Designing an antibody against a mixed charged and nonpolar surface

A surface that sets glutamates and a lysine beside nonpolar side chains poses a twofold chemical problem. A binder has to cover the nonpolar groups, yet any charge it strips of water needs a new polar partner. The site in this case lay on 5'-methylthioadenosine/S-adenosylhomocysteine nucleosidase from an unclassified Moorena, and the binder was an antibody Fv. All structures and binding effects described here were computed, not measured.

The target sequence, possibly a single domain of the enzyme: MNRAVILTAIPVEYIAVKAHLSNIQEEEHEQGTVYELGQFSDNGKSWEVGIVEIGPGNTRAAMETERAIAYFDPDVVLCF

The starting antibody: VH: EVKLEESGGGLVQPGGSMKLSCAASGFTFSTANMDWVRQSPEKGLEWVAEIEKRAFNSAIHYAESVKGRFTVSRDDSKSSVYLQMNSLRAEDTGIYYCSGDYLLYWGQGTLVTVSA VL: QVVLTQSPGIMSASPGEKVTITCSASSSVNGMYWFQQKPGTSPKLWIYSDLPIASGVPARFRGSGSGTSYSLTISRMEAEDAATYYCQQLQNNVYTFGGGTKLEIK

Predicted structure:
Amino acid sequence: MNRAVILTAIPVEYIAVKAHLSNIQEEEHEQGTVYELGQFSDNGKSWEVGIVEIGPGNTRAAMETERAIAYFDPDVVLCF
Amino acid sequence: EVKLEESGGGLVQPGGSMKLSCAASGFTFSTANMDWVRQSPEKGLEWVAEIEKRAFNSAIHYAESVKGRFTVSRDDSKSSVYLQMNSLRAEDTGIYYCSGDYLLYWGQGTLVTVSA
Amino acid sequence: QVVLTQSPGIMSASPGEKVTITCSASSSVNGMYWFQQKPGTSPKLWIYSDLPIASGVPARFRGSGSGTSYSLTISRMEAEDAATYYCQQLQNNVYTFGGGTKLEIK
Repeated sequence: MNRAVILTAIPVEYIAVKAHLSNIQEEEHEQGTVYELGQFSDNGKSWEVGIVEIGPGNTRAAMETERAIAYFDPDVVLCF
Repeated sequence: EVKLEESGGGLVQPGGSMKLSCAASGFTFSTANMDWVRQSPEKGLEWVAEIEKRAFNSAIHYAESVKGRFTVSRDDSKSSVYLQMNSLRAEDTGIYYCSGDYLLYWGQGTLVTVSA
Repeated sequence: QVVLTQSPGIMSASPGEKVTITCSASSSVNGMYWFQQKPGTSPKLWIYSDLPIASGVPARFRGSGSGTSYSLTISRMEAEDAATYYCQQLQNNVYTFGGGTKLEIK
């Protein structure tokens, strides 16, 4: 199972990512962050993809990135 | 496959109240911000209110023209969003759309007429 | 809060003509959403800046601009393009729309 975490900062990026995912569900981190998880298939490979919509501010973005990485242990992290 | 269906519109006198409902299907409702947008010939499209997704603690925002008179709410277990409108004025007349996920999804609208 | 001013309010174009609709913002914004609405239907999110969003947006539609000045261009008008177009932006949790441009086919 391939796992990715995508962090998005503006609504259009979030919408674009979300539009490519299926079966989106929510998952809550112990410290209160709510993740949106969906599935994406590419060339016969299946990905479990977590989306984190983040607000402005480098400190908050860095914290949420580190929290998501620890929570998911993803193979890929993308920041938009 | 995404469907938003508004209901509850009609004729009401100035100073009256009305509650609009919007039932959603075809997407994960709790992950979408939900909005009310109205349209009239005089003012065109006008955003009214937003209630944010659960991940943002369902925070609420209003247009200045409706603050203190309108209340937006959501019930994620019913995939529904609501707009309670009080102290209605003639300028509140228009088609009220339910919209979702940063205005990506739209219902067909419900007509609200505020007239003596 | 940001005020969006669209121009023109109404215009007509013959098939094959180039159409340009403008939207000016009272302060700088990061991009511009464009909606298409046909009579008797709800608005549809059409384009964000130069990115098509709705399915089936023809390649003849292009968005451009930055800062306070944005435009939507149709390189060759077709009858199906007749509609009202609205610019829109989201800033500080407030959505604002332009006044709309009604585009008619001659």

The prefixes H: and L: mark the antibody's heavy and light chains, and residues without a prefix belong to the target. Numbering is sequential along each chain, not by an antibody scheme. Each trial added mutations to the template, meaning the best design up to that point.

Trial 1. The mutations were H:K53→M / H:L104→Q. In CDR-H2, H:K53 formed salt bridges with E36 and E53 and a hydrogen bond to Y14, while H:L104 in CDR-H3 only grazed I15. The pair was predicted to diminish binding sharply, and the starting design remained the template. The variant could not be placed reliably on the target. Methionine has roughly the reach of lysine but no charge, so it probably left the glutamates uncompensated, although the glutamine may also have contributed.

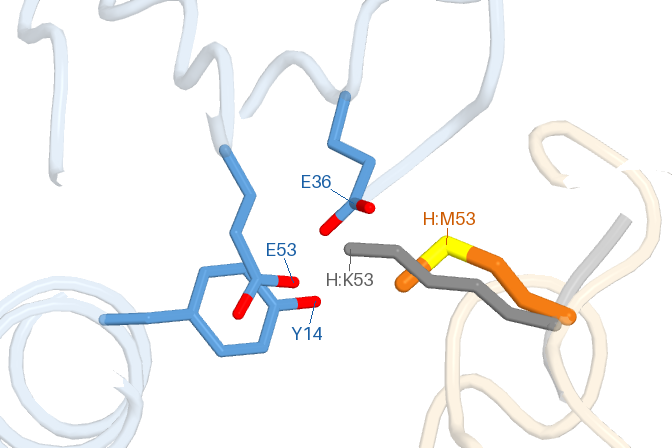
H:K53→M is overlaid on the template's pose near Y14, E36 and E53, with the old side chain gray, the new one orange and target residues blue. In every panel, a dashed line is a polar contact in that particular model; the description keeps to bonds found in a majority of the models.

Trial 2. H:S30→G / L:Y33→F removed a hydroxyl from each chain. H:S30 in CDR-H1 hydrogen-bonded to E26, and L:Y33 in CDR-L1 lightly touched P11 and V12. These mutations were predicted to diminish binding and were dropped. No dependable model of the complex emerged, but the loss of a polar partner for E26 and the added flexibility of glycine were plausible costs.

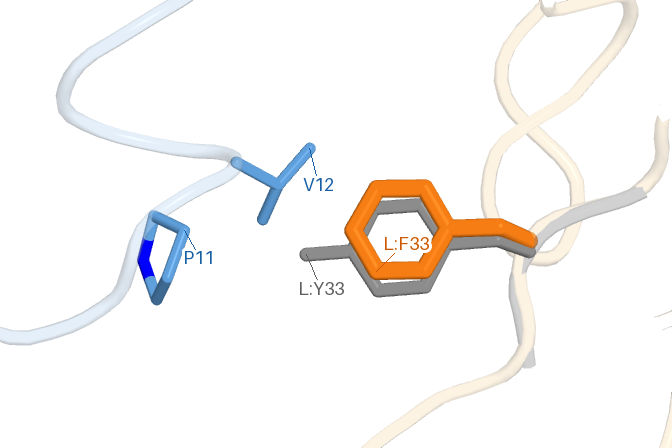
L:Y33→F is overlaid on the template's pose beside P11 and V12.

Trial 3. H:S30→R / H:K53→R / H:D101→E lengthened a side chain in each heavy-chain CDR. H:S30 bonded to E26, H:K53 engaged Y14, E36 and E53, and H:D101 lay against K18 in a salt bridge. The combination was predicted to diminish binding, so the template stood. The variant's position on the target was uncertain. Each new residue carried a charge suited to its likely partner, and the known contacts did not explain the loss.

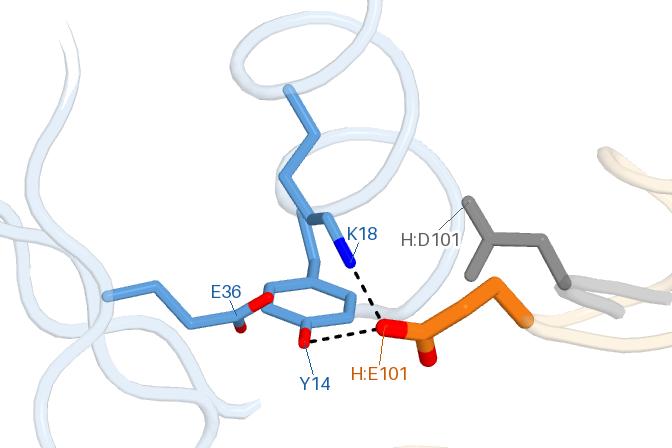
H:D101→E is shown with Y14, K18 and E36.

Trial 4. H:Y102→P / L:Y33→G replaced two tyrosines. H:Y102 in CDR-H3 nestled against P11, Y14, I15 and E53 and hydrogen-bonded to E53, whereas L:Y33 merely brushed P11 and V12. Binding was predicted to diminish greatly, and neither mutation was kept. Although no trustworthy pose was obtained, removing both rings probably uncovered the nonpolar face of the target helix. Proline may also have distorted the loop.

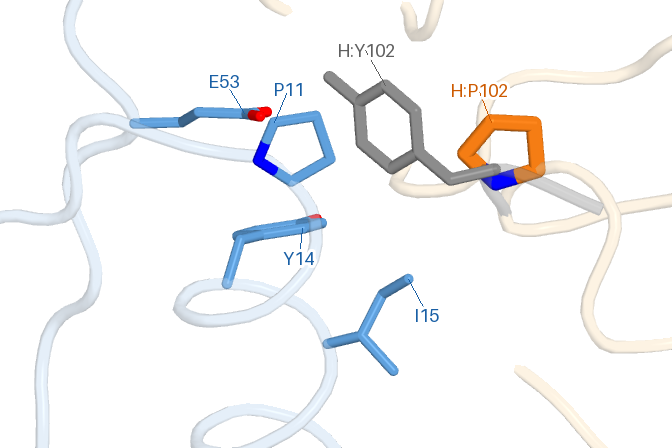
H:Y102→P is overlaid on the template's pose among P11, Y14, I15 and E53.

Trial 5. H:K53→R / H:A55→S altered CDR-H2 alone, where the lysine met Y14, E36 and E53 and the alanine rested on V34. Together they were predicted to diminish binding severely and were discarded. The new contacts could not be established. Since arginine preserved the positive charge, one possible cause was the serine hydroxyl facing nonpolar V34, but the trial did not separate the two effects.

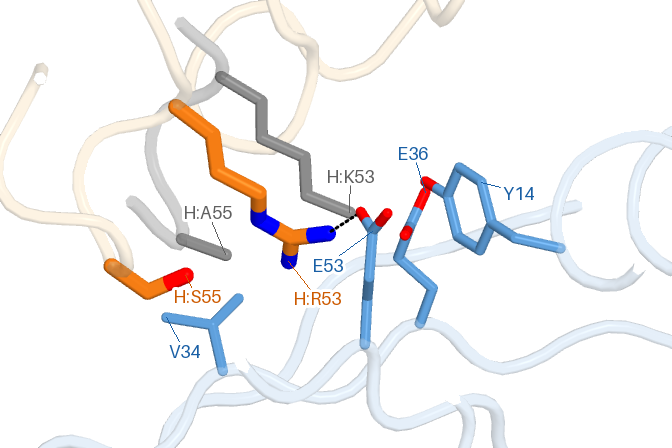
H:K53→R / H:A55→S is shown with Y14, V34, E36 and E53.

Trial 6. Next came H:T31→V / H:F56→Y. H:T31 in CDR-H1 made backbone hydrogen bonds to Y14 and K18, bonded to K18 through its side chain, and lay against E26 and E36. H:F56 in CDR-H2 leaned on E53. The mutations were predicted to diminish binding markedly, leaving the template unchanged, and gave no credible bound arrangement. Valine resembles threonine in shape but has a methyl in place of the hydroxyl, so it may have crowded charged groups without offering them a side-chain hydrogen bond.

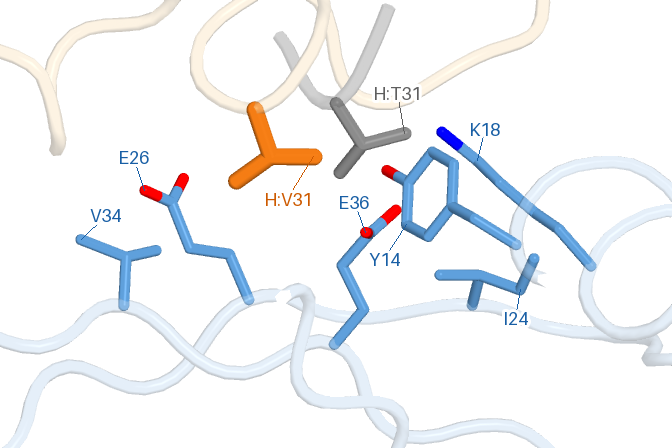
H:T31→V is shown among Y14, K18, I24, E26, V34 and E36.

Trial 7. H:F56→Q / L:L90→Y removed one aromatic ring and introduced another. H:F56 lay against E53, and L:L90 in CDR-L3 scarcely reached P11. The pair was predicted to boost binding, and this variant became the template. L:Y90 now packed against P11, while H:Q56 made only glancing contact with E53. Aromatic rings sit well against proline, and a polar amide is a more natural neighbor for a carboxylate than a phenyl group is. Either change could have supplied the gain.

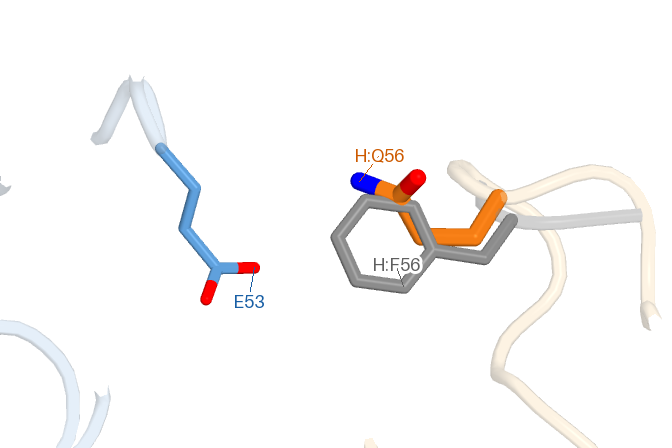
H:F56→Q is shown beside E53.

Trial 8. H:S30→P / H:Y102→D changed the serine bonded to E26 and the tyrosine covering P11, Y14, I15 and E53. This was predicted to diminish binding greatly, and the variant was set aside without a reliable pose. Aspartate would have brought a negative charge toward E53 while giving up the ring's nonpolar surface. Proline, for its part, could not have donated a hydrogen bond to E26.

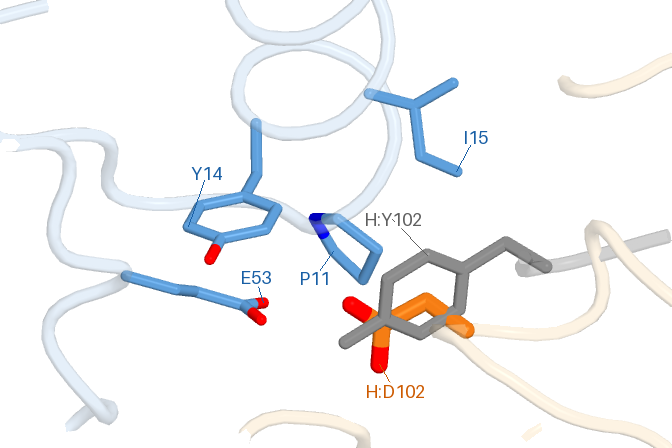
H:Y102→D is shown with P11, Y14, I15 and E53.

Trial 9. The mutations were H:S30→G / L:Y33→R / L:Y48→D. H:S30 bonded to E26, L:Y33 skimmed P11 and V12, and the framework residue L:Y48 covered I10 and V12. Binding was predicted to diminish steeply, and the template was retained. The complex could not be modelled with confidence. A likely difficulty was that both light-chain mutations put charges beside a nonpolar patch, which offered nothing to repay their loss of water.

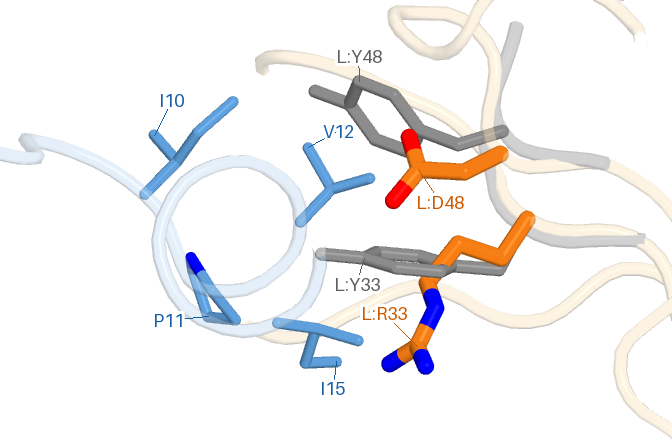
L:Y33→R / L:Y48→D is overlaid on the template's pose near I10, P11, V12 and I15.

Trial 10. H:Y102→I / L:Y33→R / L:Y48→F exchanged three tyrosines around the target helix. H:Y102 contacted P11, Y14, I15 and E53, L:Y33 bordered P11 and V12, and L:Y48 rested on I10 and V12. The set was predicted to diminish binding sharply and was not kept. Its binding geometry remained unresolved. Isoleucine is nonpolar but lacks both the flat ring and the hydroxyl that reached E53, which may have compounded the cost of an arginine near V12.

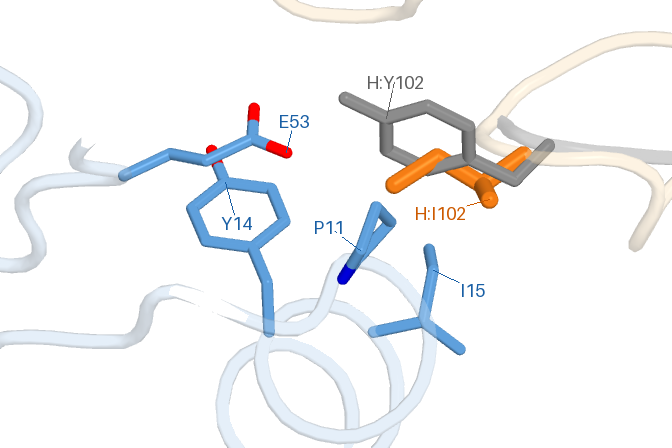
H:Y102→I is shown among P11, Y14, I15 and E53.

Trial 11. H:K53→H / H:D101→W / L:Y90→F spanned the site. H:K53 bonded to Y14 and paired with E36 and E53, H:D101 paired with K18, and L:Y90 lay on P11. These mutations were predicted to diminish binding severely, so the template stayed as it was. No convincing pose was found. Histidine is short and mostly neutral, and tryptophan is bulky and uncharged, so salt bridges to both acidic and basic target residues were probably lost.

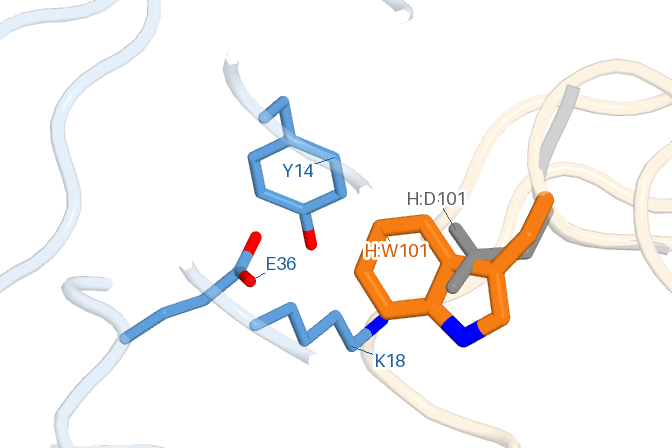
H:D101→W is overlaid on the template's pose near Y14, K18 and E36.

Trial 12. H:K53→R / L:V29→L changed the lysine that engaged Y14, E36 and E53, along with a CDR-L1 valine that had no lasting contact with the target. Binding was predicted to be boosted, and both mutations entered the template. H:R53 preserved the hydrogen bond and salt bridges and added packing against Y14. Its neighbor H:R54 gained contact with V34, while L:L29 stayed outside the interface. The broad guanidinium group may have fitted better between the tyrosine and the glutamates, though an indirect effect of the leucine was possible. The same arginine had been present in trials 3 and 5, so those losses apparently depended on the residues accompanying it.

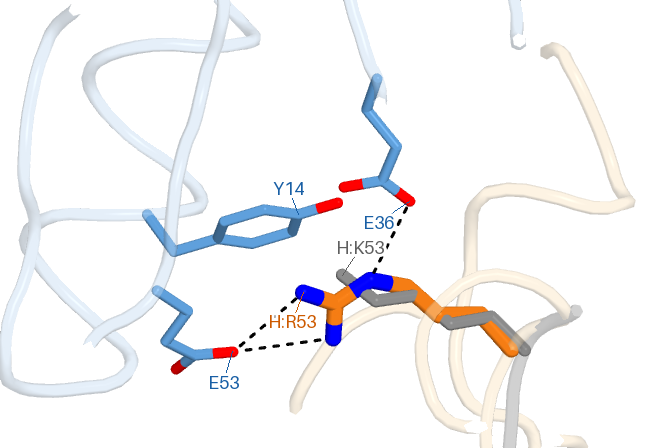
H:K53→R is shown with Y14, E36 and E53.

Trial 13. H:T31→R / H:Y102→W enlarged two interface residues. H:T31 hydrogen-bonded to Y14 and K18 and fitted against I24, E26 and E36, while H:Y102 covered P11, Y14, I15 and E53. The pair was predicted to diminish binding greatly and was rejected. In the model the antibody sat differently, with H:R31 touching V34 and pairing with E53, and H:W102 lying against E53, G55, P56 and R60. The larger side chains probably did not fit the original arrangement, and their new contacts seemed a poor exchange for the old ones.

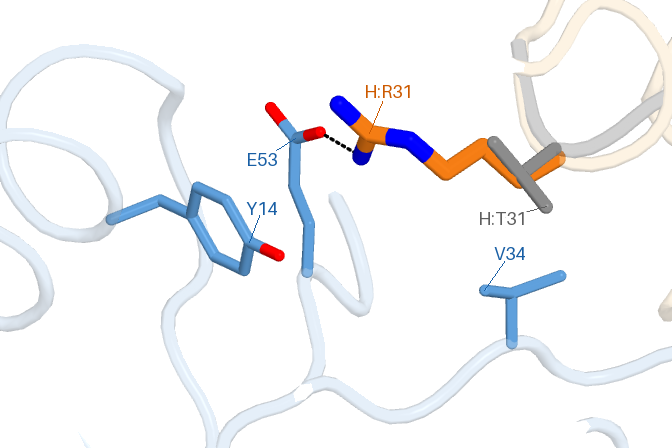
H:T31→R is shown near Y14, V34 and E53, with the template overlaid on the variant's pose.

Trial 14. H:R53→K / L:L51→I restored lysine where arginine met Y14, E36 and E53, and altered a CDR-L2 leucine that just reached V12. This was predicted to diminish binding, so the template kept its arginine and leucine. H:K53 made the same polar bonds but no longer packed against Y14, and L:I51 had no persistent target contact. The result supported a role for arginine's extra packing, although the light-chain mutation again prevented a clean assignment.

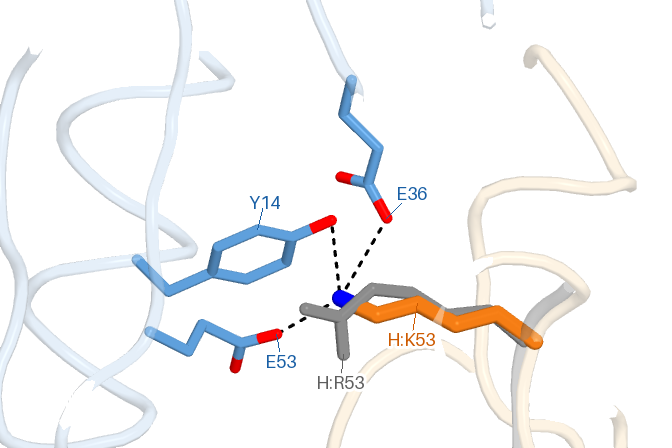
H:R53→K is shown with Y14, E36 and E53.

Trial 15. H:A55→M / H:Y102→M introduced two methionines. H:A55 sat against V34 and E36, and H:Y102 lay on P11, Y14 and I15 while bonding to E53. The mutations were predicted to diminish binding by a wide margin and were not carried forward. With no well-defined complex, the cause could only be surmised. Methionine may have been too long for the alanine's space, and too flexible and nonpolar to do the tyrosine's work.

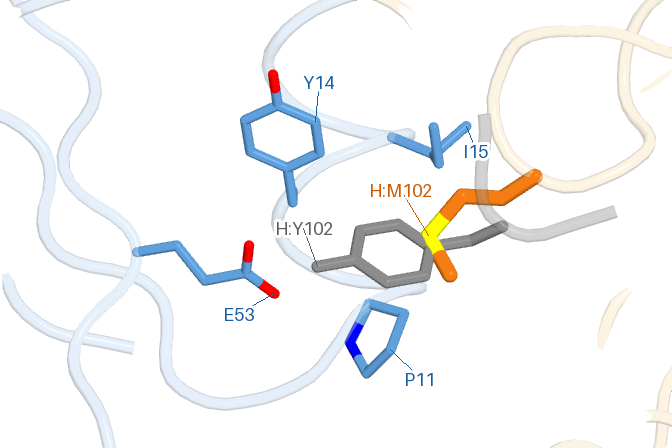
H:Y102→M is shown among P11, Y14, I15 and E53.

Trial 16. H:Y102→K / L:Y48→F replaced the tyrosine spanning P11, Y14, I15 and E53 and the one covering I10 and V12. Binding was predicted to diminish sharply, and the template was unchanged. Yet H:K102 still touched P11, Y14 and I15 and formed a salt bridge with E53, and L:F48 still covered I10 and V12. The contacts alone did not account for so large a loss. One possibility was that burying a charge against the helix cost more than the salt bridge returned.

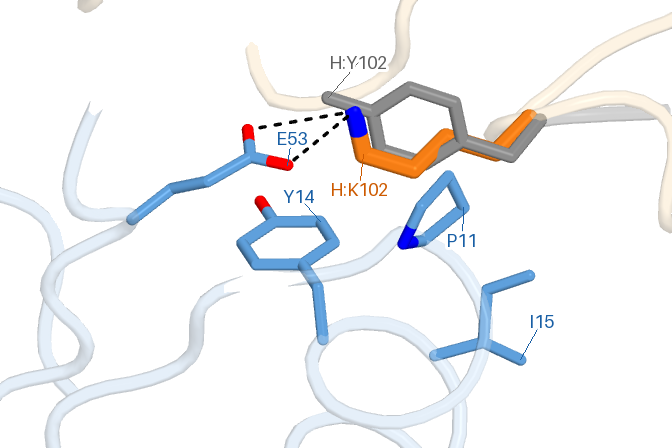
H:Y102→K is shown with P11, Y14, I15 and E53.

Trial 17. The mutations were H:S30→R / H:E52→R / H:D101→E. H:S30 hydrogen-bonded to E26, H:E52 in CDR-H2 made no consistent target contact, and H:D101 formed a salt bridge with K18. The combination was predicted to boost binding and became the template. H:R30 lay along E26 in a salt bridge, and H:E101 both paired with and packed against K18, although H:T28 lost its hydrogen bond to the backbone of I24. H:R52 remained out of contact, but reversing that charge may have improved attraction to the acidic strands from a distance. H:R30 and H:E101 had also appeared in trial 3, so any benefit from them seemed to depend on the rest of the antibody.

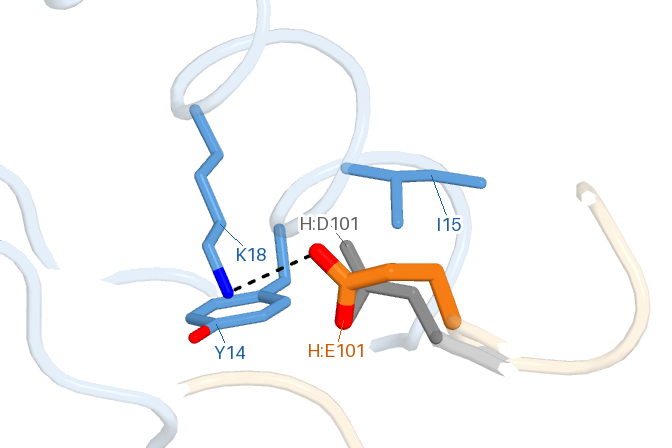
H:D101→E is shown with Y14, I15 and K18.

The design from trial 17 was the best overall. It carried H:S30→R / H:E52→R / H:K53→R / H:F56→Q / H:D101→E / L:V29→L / L:L90→Y, which together were predicted to boost binding greatly over the start, and its interface was modelled with confidence.

The final antibody: VH: EVKLEESGGGLVQPGGSMKLSCAASGFTFRTANMDWVRQSPEKGLEWVAEIRRRAQNSAIHYAESVKGRFTVSRDDSKSSVYLQMNSLRAEDTGIYYCSGEYLLYWGQGTLVTVSA VL: QVVLTQSPGIMSASPGEKVTITCSASSSLNGMYWFQQKPGTSPKLWIYSDLPIASGVPARFRGSGSGTSYSLTISRMEAEDAATYYCQQYQNNVYTFGGGTKLEIK

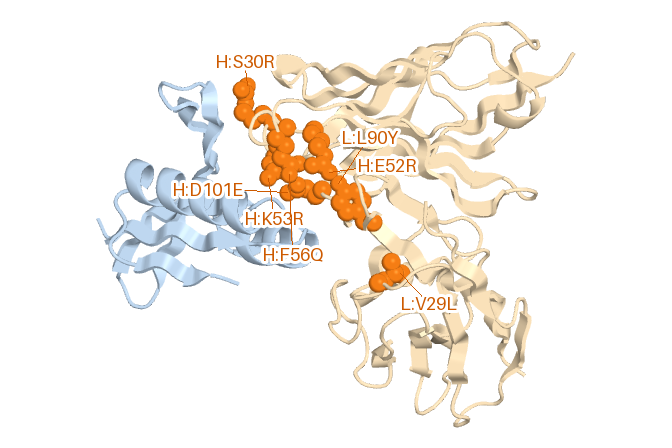
The final complex is shown with the target pale blue, the antibody pale orange and the side chains that differ from the start as orange spheres.

Along the target's acidic strands, the predictions favored long, positively charged side chains. H:R30 paired with E26, H:R54 with E26 and E28, and H:R53 with E36 and E53 while also packing against Y14. Polar H:Q56 hydrogen-bonded to E53 in the final model. K18 called for an acid, supplied by H:E101, and a compact hydrogen-bonding residue, supplied by H:T31. Small, nonpolar H:A55 fitted against V34 and E36.

Over the helix, the predictions favored aromatic cover. H:Y102 lay across P11, Y14 and I15 with a hydrogen bond to E53, and L:Y33, L:Y48 and L:Y90 shared the patch formed by I10, P11 and V12. Every variant that replaced H:Y102 was predicted to bind far more weakly, though each carried other mutations too. The changes to avoid, on this computed evidence, were losing that tyrosine, placing charges against the nonpolar patch, neutralizing the salt-bridging residues, and adding bulk or altering polarity at H:T31 and H:A55.